The starting design is a 64-residue helical minibinder against a bacterial DUF4145 domain-containing protein. All structures and changes in binding described here come from computation, not from measurement.

Target: MTIHSYSKLEIATQQLDTALMLYFEDKNYFSVITLAGAAEEILAVYLKLHKQPNAFEEMLDSSLLIGELLYNSKGSRDSMYKTINRVKNGSKHMKGRDDINIQCNLKEEAQNILDRAVSNFYTLMTFENLNETSLMKKFNSQLVSK

Starting design: MKEEILEAVKKLLRKAKRSPKGSANKKGYLDLAQMVVDYVEDNASDDDDLEFLEELEDLIDEFA

Predicted complex (target, then binder):
Amino acid sequence: MTIHSYSKLEIATQQLDTALMLYFEDKNYFSVITLAGAAEEILAVYLKLHKQPNAFEEMLDSSLLIGELLYNSKGSRDSMYKTINRVKNGSKHMKGRDDINIQCNLKEEAQNILDRAVSNFYTLMTFENLNETSLMKKFNSQLVSK
Amino acid sequence: MKEEILEAVKKLLRKAKRSPKGSANKKGYLDLAQMVVDYVEDNASDDDDLEFLEELEDLIDEFA
């Protein structure tokens, strides 16, 4: 039995590439959400190490700023985090009888999480020796052209 | 308050412009900008408010 060492960047890249493969096959969107969500989180930590914002935090900060500006409401960062990540976290955990079902637009959730993970990857490419995969190029070209 | 709203809309539109076309982030920033405009519209009561609303709407329309 041989124990091997794997970098977290390698793990995140493989998770994201597999999530993209499943997404383009129009299958297994819960697997897409879990794999892309894991990659998003790993890449976000690397961005933090480089003192760069990640895609999720930028959107969260903007949403909190608007809520405070318009309604004098100090939004809960934790509450918004849970809301935005509800489907990702709910597809990994079961908390009992009040947590049997998840209601969502599944493809839209998968697209949103993939977009955040891919955005984090591209931002990190300027700081780390990472290479765009063909599926990332395909996903990004659909966003740019539309 | 109008100055702060204007700067917030401009900031949101700059973030949208830097986001890839069709991305969830770009849509999110544009949705937030529209939410601000809708708030101003719902609270508009005089000619100055309506003129300010037009300014905000023009900023969003000029985005492309």

The binder lies across a largely helical surface. From its first helix, E4 and L12 touch the target's L69 and I66. From its second, Y29, L32, V36 and Y39 cover the target's M59, S62, S63, I66, L70 and Y71, with Y39 hydrogen-bonding to the backbone of L70. The backbone of binder A24 and N25 hydrogen-bonds to target D115, and the loop residues P20 and K21 reach the target's tail, from L143 to K146.

True or false: I5Y+S19K is predicted to boost the binder's affinity for the target.

Result: True, predicted affinity goes up, and this mutant becomes the best design so far. Binder I5 only grazes target L69, whereas the larger tyrosine lies against both L69 and L70. In the loop, S19 has no steady partner, but lysine forms a salt bridge with target E58. Either the added hydrophobic cover or the charge pair could account for the gain.

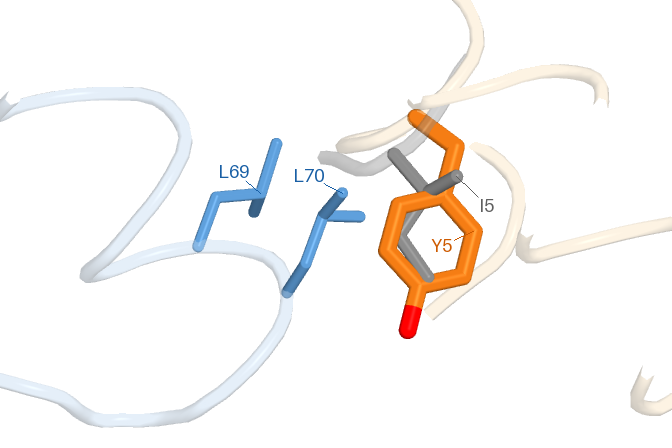
I5Y beside target L69 and L70, with the old side chain gray, the new one orange and the target's residues blue. Here and below, any dashes link polar atoms that lie close in one sampled model; some don't hold up in repeat predictions, and the text doesn't count them.

Is predicted binding diminished in the K19R+N25Y+L32N+Y39I mutant?

Result: Yes, greatly, and the binder can no longer be placed with confidence. The replacements alter the lysine paired with target E58, put a polar group where leucine meets target I66, and remove the tyrosine bonded to target L70. Their separate effects are unknown.

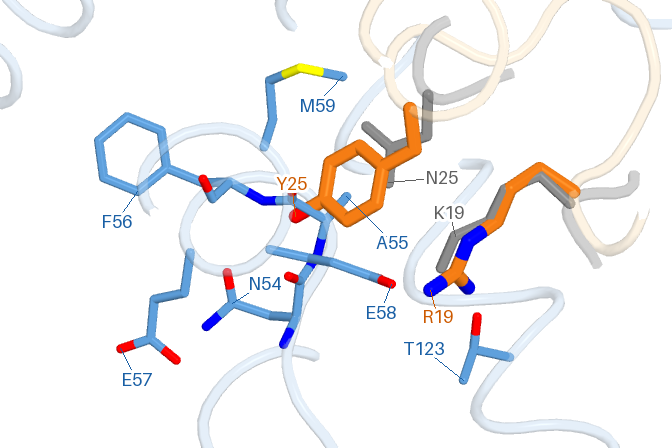
N25Y and K19R laid onto the earlier pose, near target A55, E58 and M59.

Is it correct to say that G28M outperforms the best design so far in modelled binding?

Result: Incorrect; it underperforms. Methionine rests against target M59, which glycine hardly reaches, but binder E4, Y29 and V36 lose their contacts with target L69, M59 and I66, respectively. The added bulk probably keeps the helix from seating closely.

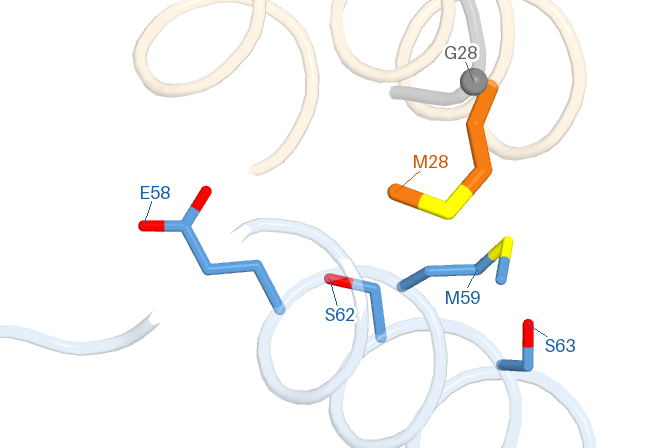
G28M with target E58, M59, S62 and S63.

Is P20V+Y29S+L32M expected to improve binding, or is it a liability?

Result: It's a predicted liability, with no reliable pose. Serine is too small to replace the binder's Y29 ring over target E58, M59 and S62, and methionine changes the shape that meets target S62, S63 and I66. Either may unsettle the middle of the interface.

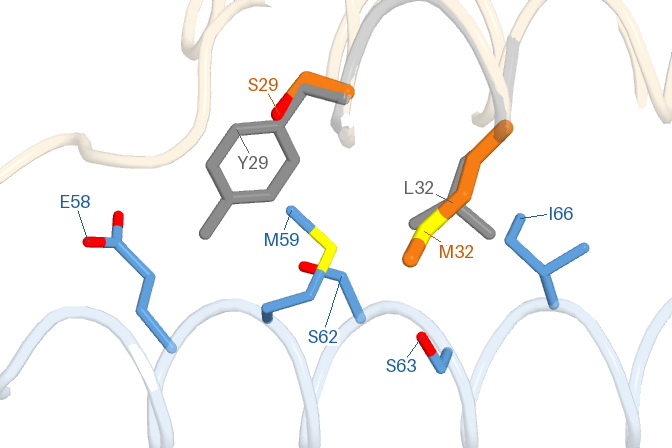
L32M and Y29S laid onto the earlier pose, with target M59, S62, S63 and I66.

True or false: K19N+Y29W+Y39M would raise the computed affinity.

Result: False; computed affinity falls sharply, and the binder's placement becomes uncertain. Asparagine has no charge to pair with target E58, tryptophan brings a larger ring to target M59, and methionine lacks the hydroxyl that tyrosine can offer target L70. Any of these could contribute.

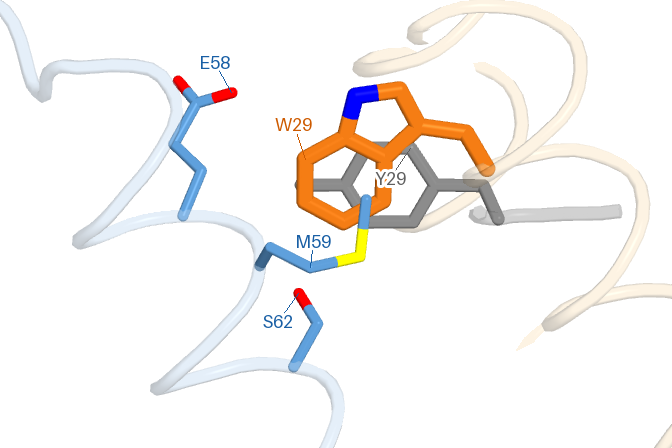
Y29W near target E58, M59 and S62.

Does the A24N mutant show diminished binding in the model?

Result: No; predicted binding is enhanced, and A24N joins the best design so far. Like alanine, asparagine sits against target D115, but it also hydrogen-bonds to target N112. A short amide can both donate and accept hydrogen bonds, which suits this polar patch, and the new bond is the likely source of the gain.

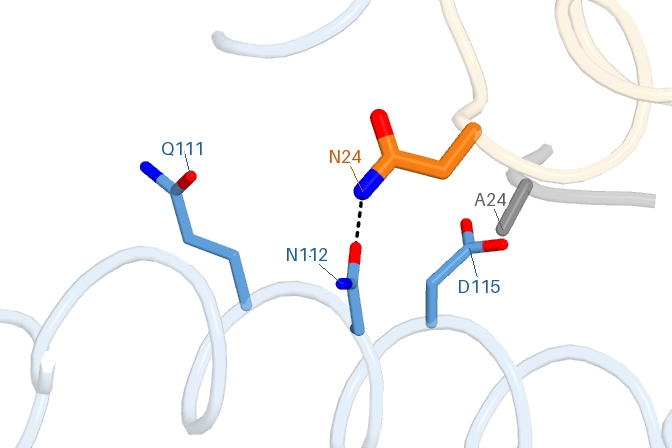
A24N with target Q111, N112 and D115.

Would it be correct to expect S23P+V36T to bind more strongly than the best design so far?

Result: Incorrect; it is predicted to underperform badly. Proline finds contacts with target V118, Y122, N140 and L143, which serine at most brushes, but the pose shifts and binder K15 and K19 lose their salt bridges to target E58. Meanwhile, the more polar threonine scarcely reaches target I66 and L70, where valine fits snugly. The new contacts apparently cannot repay these losses.

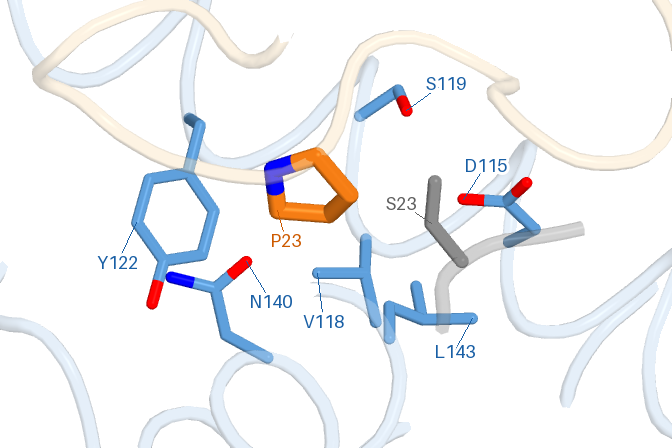
S23P, with the old binder laid onto the new pose, near target V118, Y122, N140 and L143.

Does Y39L help predicted binding, or is it a liability?

Result: It's a severe liability in the prediction, leaving no trustworthy pose. The binder's tyrosine lies against target L70 and Y71 and hydrogen-bonds to the backbone of L70. Leucine is hydrophobic too, but has neither ring nor hydroxyl. Since it is the only replacement, this result shows the position's importance directly.

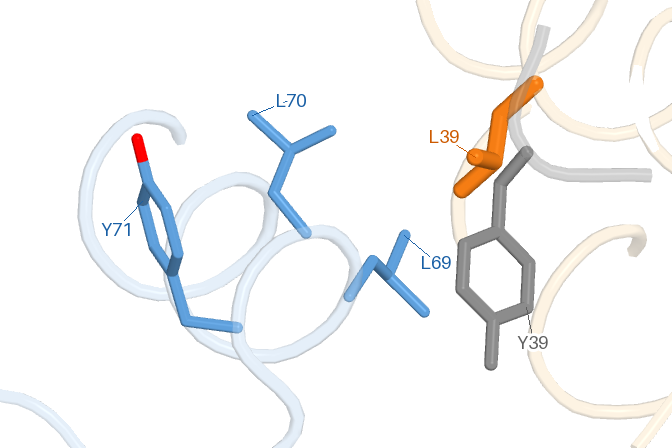
Y39L beside target L69, L70 and Y71.

True or false: E3P would boost modelled affinity.

Result: False; modelled affinity stays about level, and the replacement is not kept. Neither side chain has a steady target contact. Binder E4 and K21 let go of target L69 and V144, suggesting that those peripheral contacts count for little.

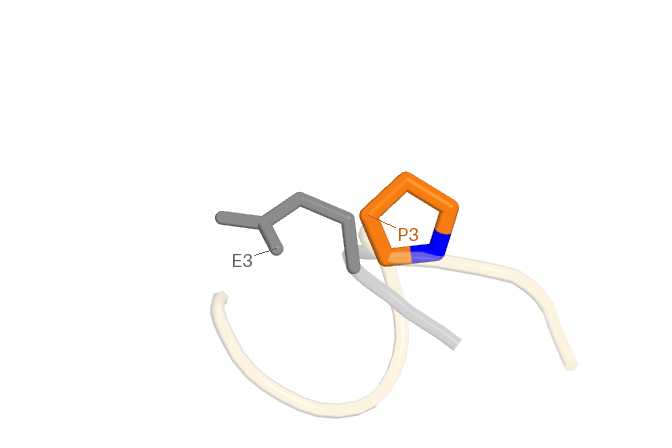
E3P, with no target residue close enough to be drawn.

Is binding expected to be diminished by E4Q+N24S+N25D+V36T?

Result: Yes, predicted binding is diminished, and the pose shifts. Glutamine keeps the contact with target L69, and aspartate gains a salt bridge with target R116. However, serine bonds to target E109 instead of N112, threonine loses target I66, and binder K19 trades target E58 for D115. The new polar pairs seem to come at the expense of the earlier fit.

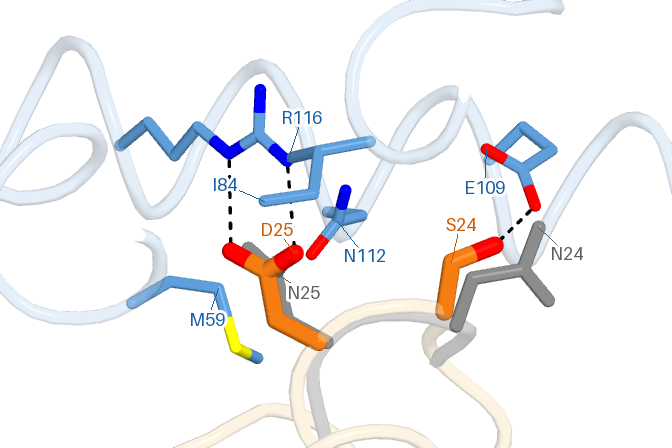
N25D and N24S, with the old binder laid onto the new pose, near target E109, N112 and R116.

Is it correct that Y5L+N24E+Y29L+Y39F outperforms the best design so far in predicted binding?

Result: Incorrect; it underperforms. The leucines barely reach what the tyrosines cover: target L69 and L70 from position 5, and M59 and S62 from position 29. Phenylalanine stays against target L70 and Y71 but loses the hydrogen bond. Glutamate gives up target N112 for a salt bridge with K146. Thinner packing and lost hydrogen bonds are plausible causes.

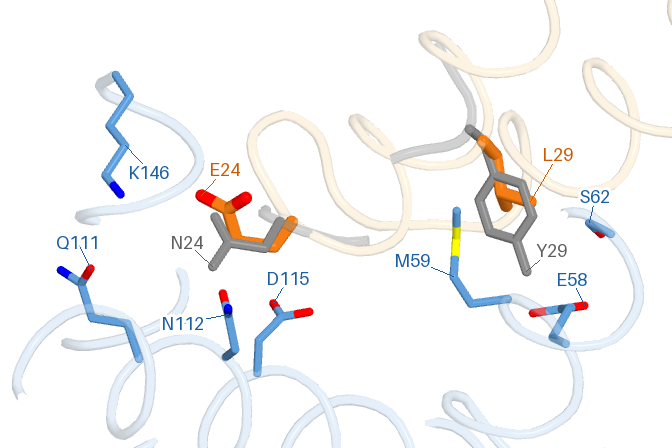
N24E and Y29L with target M59, S62, N112, D115 and K146.

In the model, does L32G improve binding, or is it a liability?

Result: It's a major liability for modelled binding, and no dependable pose emerges. The binder's leucine fills the space beside target S62, S63 and I66. Glycine would leave that space empty and also tends to destabilize helices.

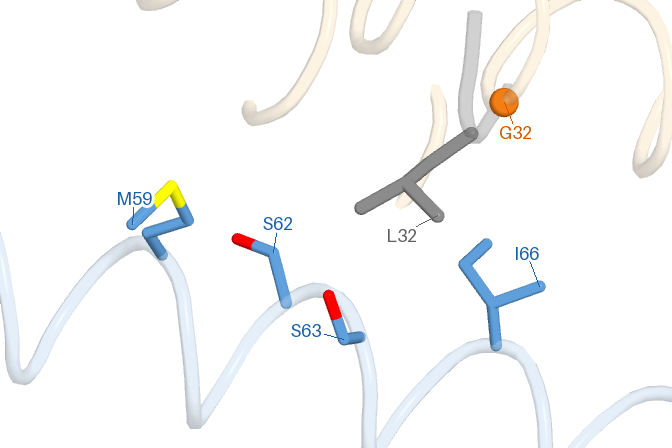
L32G with target M59, S62, S63 and I66.

True or false: K19A+K21N is expected to increase affinity.

Result: False; expected affinity drops steeply. Alanine loses the salt bridge to target E58 and finds no other partner, while asparagine stays against target V144 and adds a backbone hydrogen bond. Losing the lysine's polar contact at binder position 19 is the more visible cost, though these small contact changes do not fully explain so large a fall.

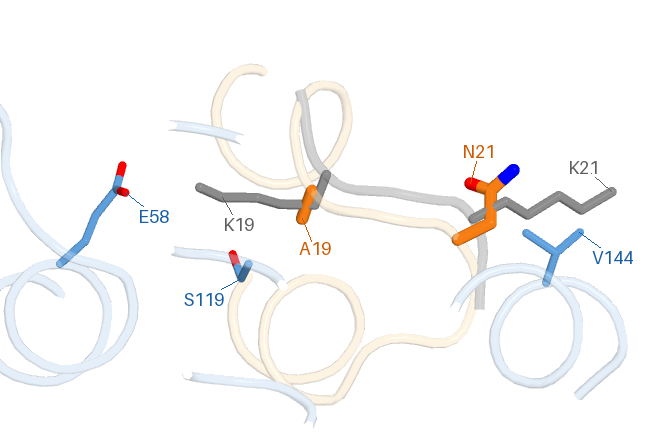
K21N and K19A near target E58, S119 and V144.

Is computed binding diminished in E4P+L12Y+K15N+N25D?

Result: Yes, severely. Proline only skims target L69, and tyrosine moves from target I66 to S62 and L65. Asparagine gives up binder K15's salt bridge with target E58. Aspartate bonds to target S119 but sits close to the like charge of D115, and binder N24 loses target N112. Poorer charge matching probably contributes.

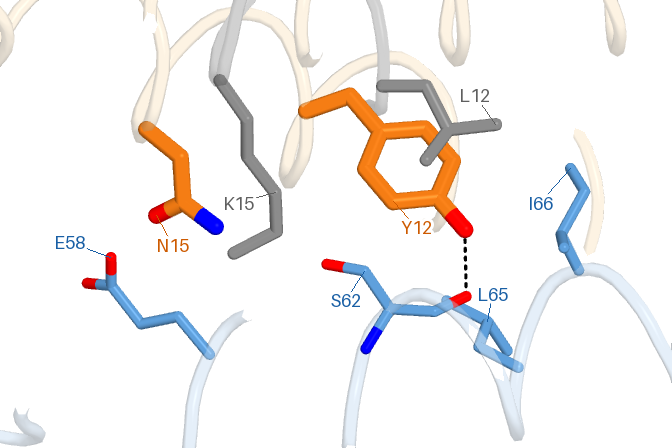
L12Y and K15N with target E58, S62, L65 and I66.

Is it correct to say that L12M+S23R+Y29L+Y39L beats the best design so far in modelled binding?

Result: Incorrect; it falls far short and has no convincing pose. It contains Y39L, which has that effect alone, and also removes the ring that lies on target M59. Little can be learned here about L12M or S23R.

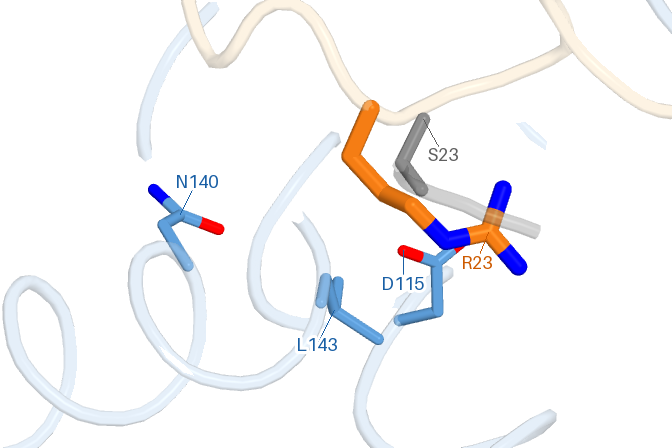
S23R laid onto the earlier pose, near target D115, N140 and L143.

Is Y5Q+L12M+N24Y+Y39I a predicted improvement in binding, or a liability?

Result: It's a predicted liability. Methionine keeps target I66 and adds S62, but glutamine loses target L70, and the new tyrosine bonds to target Q111 instead of N112. Isoleucine still touches target L70, without the hydrogen bond or the Y71 contact. A pose can thus survive without binder Y39, though the reduced hold around the target's L70 probably costs affinity.

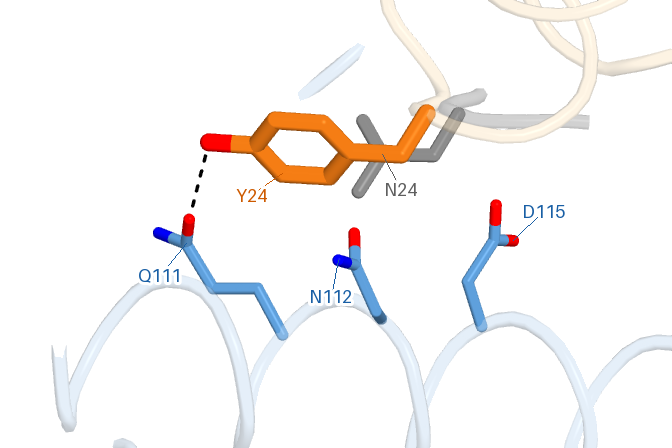
N24Y with target Q111, N112 and D115.

True or false: E4P+N25L+E55M would strengthen predicted binding.

Result: True, predicted affinity rises, and all three replacements enter the best design so far. Where asparagine makes a backbone hydrogen bond to target D115, leucine nestles against D115 and R116, presumably along their carbon stems. Proline loosens the contact with target L69, and binder position 55 has no steady contact before or after. Binder K19 exchanges target E58 for a hydrogen bond to S119, while K15 settles against E58. Leucine is the likeliest contributor, but it is not tested alone.

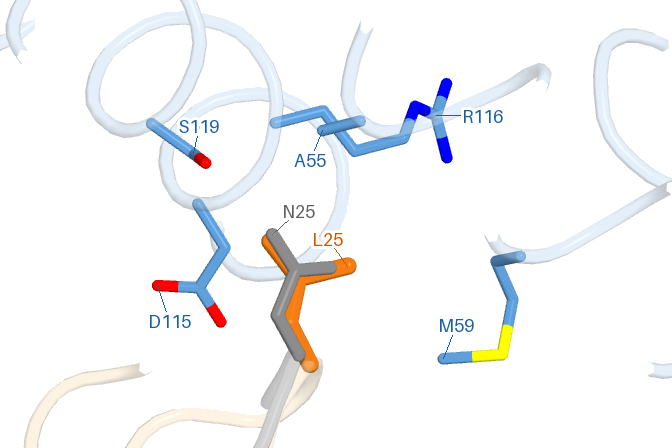
N25L with target A55, M59, D115, R116 and S119.

Does N24D+L25Y+Y39R diminish modelled binding?

Result: Yes, it is heavily diminished, and the binder adopts a different pose. Aspartate loses target N112 and ends up beside the negative charge of E108. Tyrosine leaves target D115 and R116 for E108, E109 and N112. Arginine bonds to the backbone of target L69 and L70 but loses Y71. Charge repulsion and a poorer fit may both play a part.

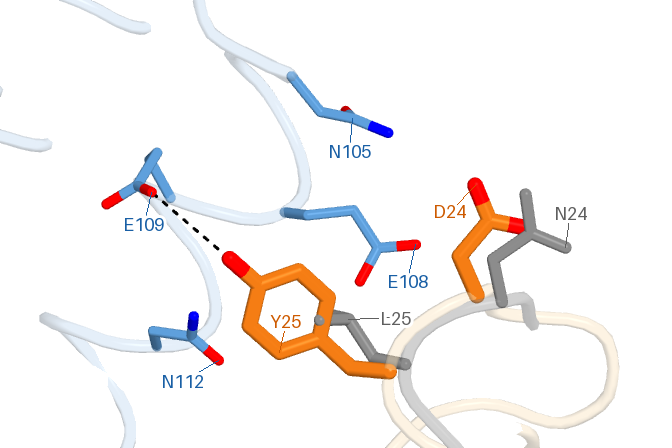
L25Y and N24D, with the old binder laid onto the new pose, near target E108, E109 and N112.

Is it correct to expect K11M+P20Q+K26R+V37A to outperform the best design so far?

Result: Correct; it is predicted to bind better and is carried forward. Proline hardly meets target N140, whereas the longer glutamine lies against both Y122 and N140. Binder K19 also regains its salt bridge with target E58. Methionine only brushes target S62 and L65, and binder positions 26 and 37 have no steady contacts. The loop offers the clearest explanation, although no replacement is isolated.

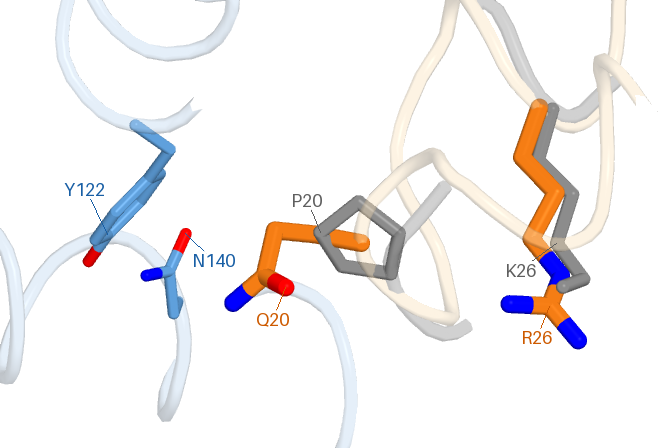
P20Q and K26R, with target Y122 and N140.

This last mutant is the best design overall, with a confidently modelled interface and far better predicted binding than the start. It carries E4P+I5Y+K11M+S19K+P20Q+A24N+N25L+K26R+V37A+E55M.

Final design: MKEPYLEAVKMLLRKAKRKQKGSNLRKGYLDLAQMVADYVEDNASDDDDLEFLEMLEDLIDEFA

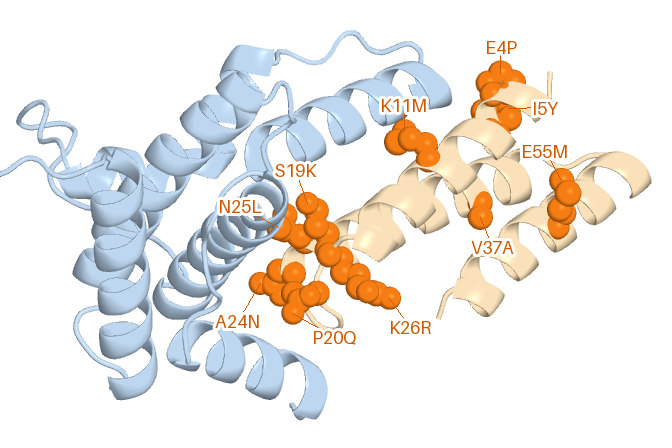
The final complex, with the target pale blue, the binder pale orange and the side chains that differ from the start shown as orange spheres.

The predictions favor close hydrophobic cover of the target's I66, L69, L70 and Y71, supplied by binder Y5, L12, L32, V36 and Y39. The evidence is firmest for L32 and for Y39, which combines ring packing with a hydrogen bond to the target's backbone. Binder Y29 adds an aromatic ring over target M59, while its neighbor at position 28 is better left as glycine than enlarged to methionine.

On the polar side, the predictions favor positive side chains around target E58, here binder K15, R18 and K19, and a short amide at binder position 24 to bond with target N112. With less certainty, they favor leucine at 25 against target D115 and R116, and glutamine at 20 against target Y122 and N140. They disfavor shrinking the hydrophobic anchors or making them polar, placing acidic side chains beside the target's acidic residues, and gaining contacts that pull the binder out of its pose.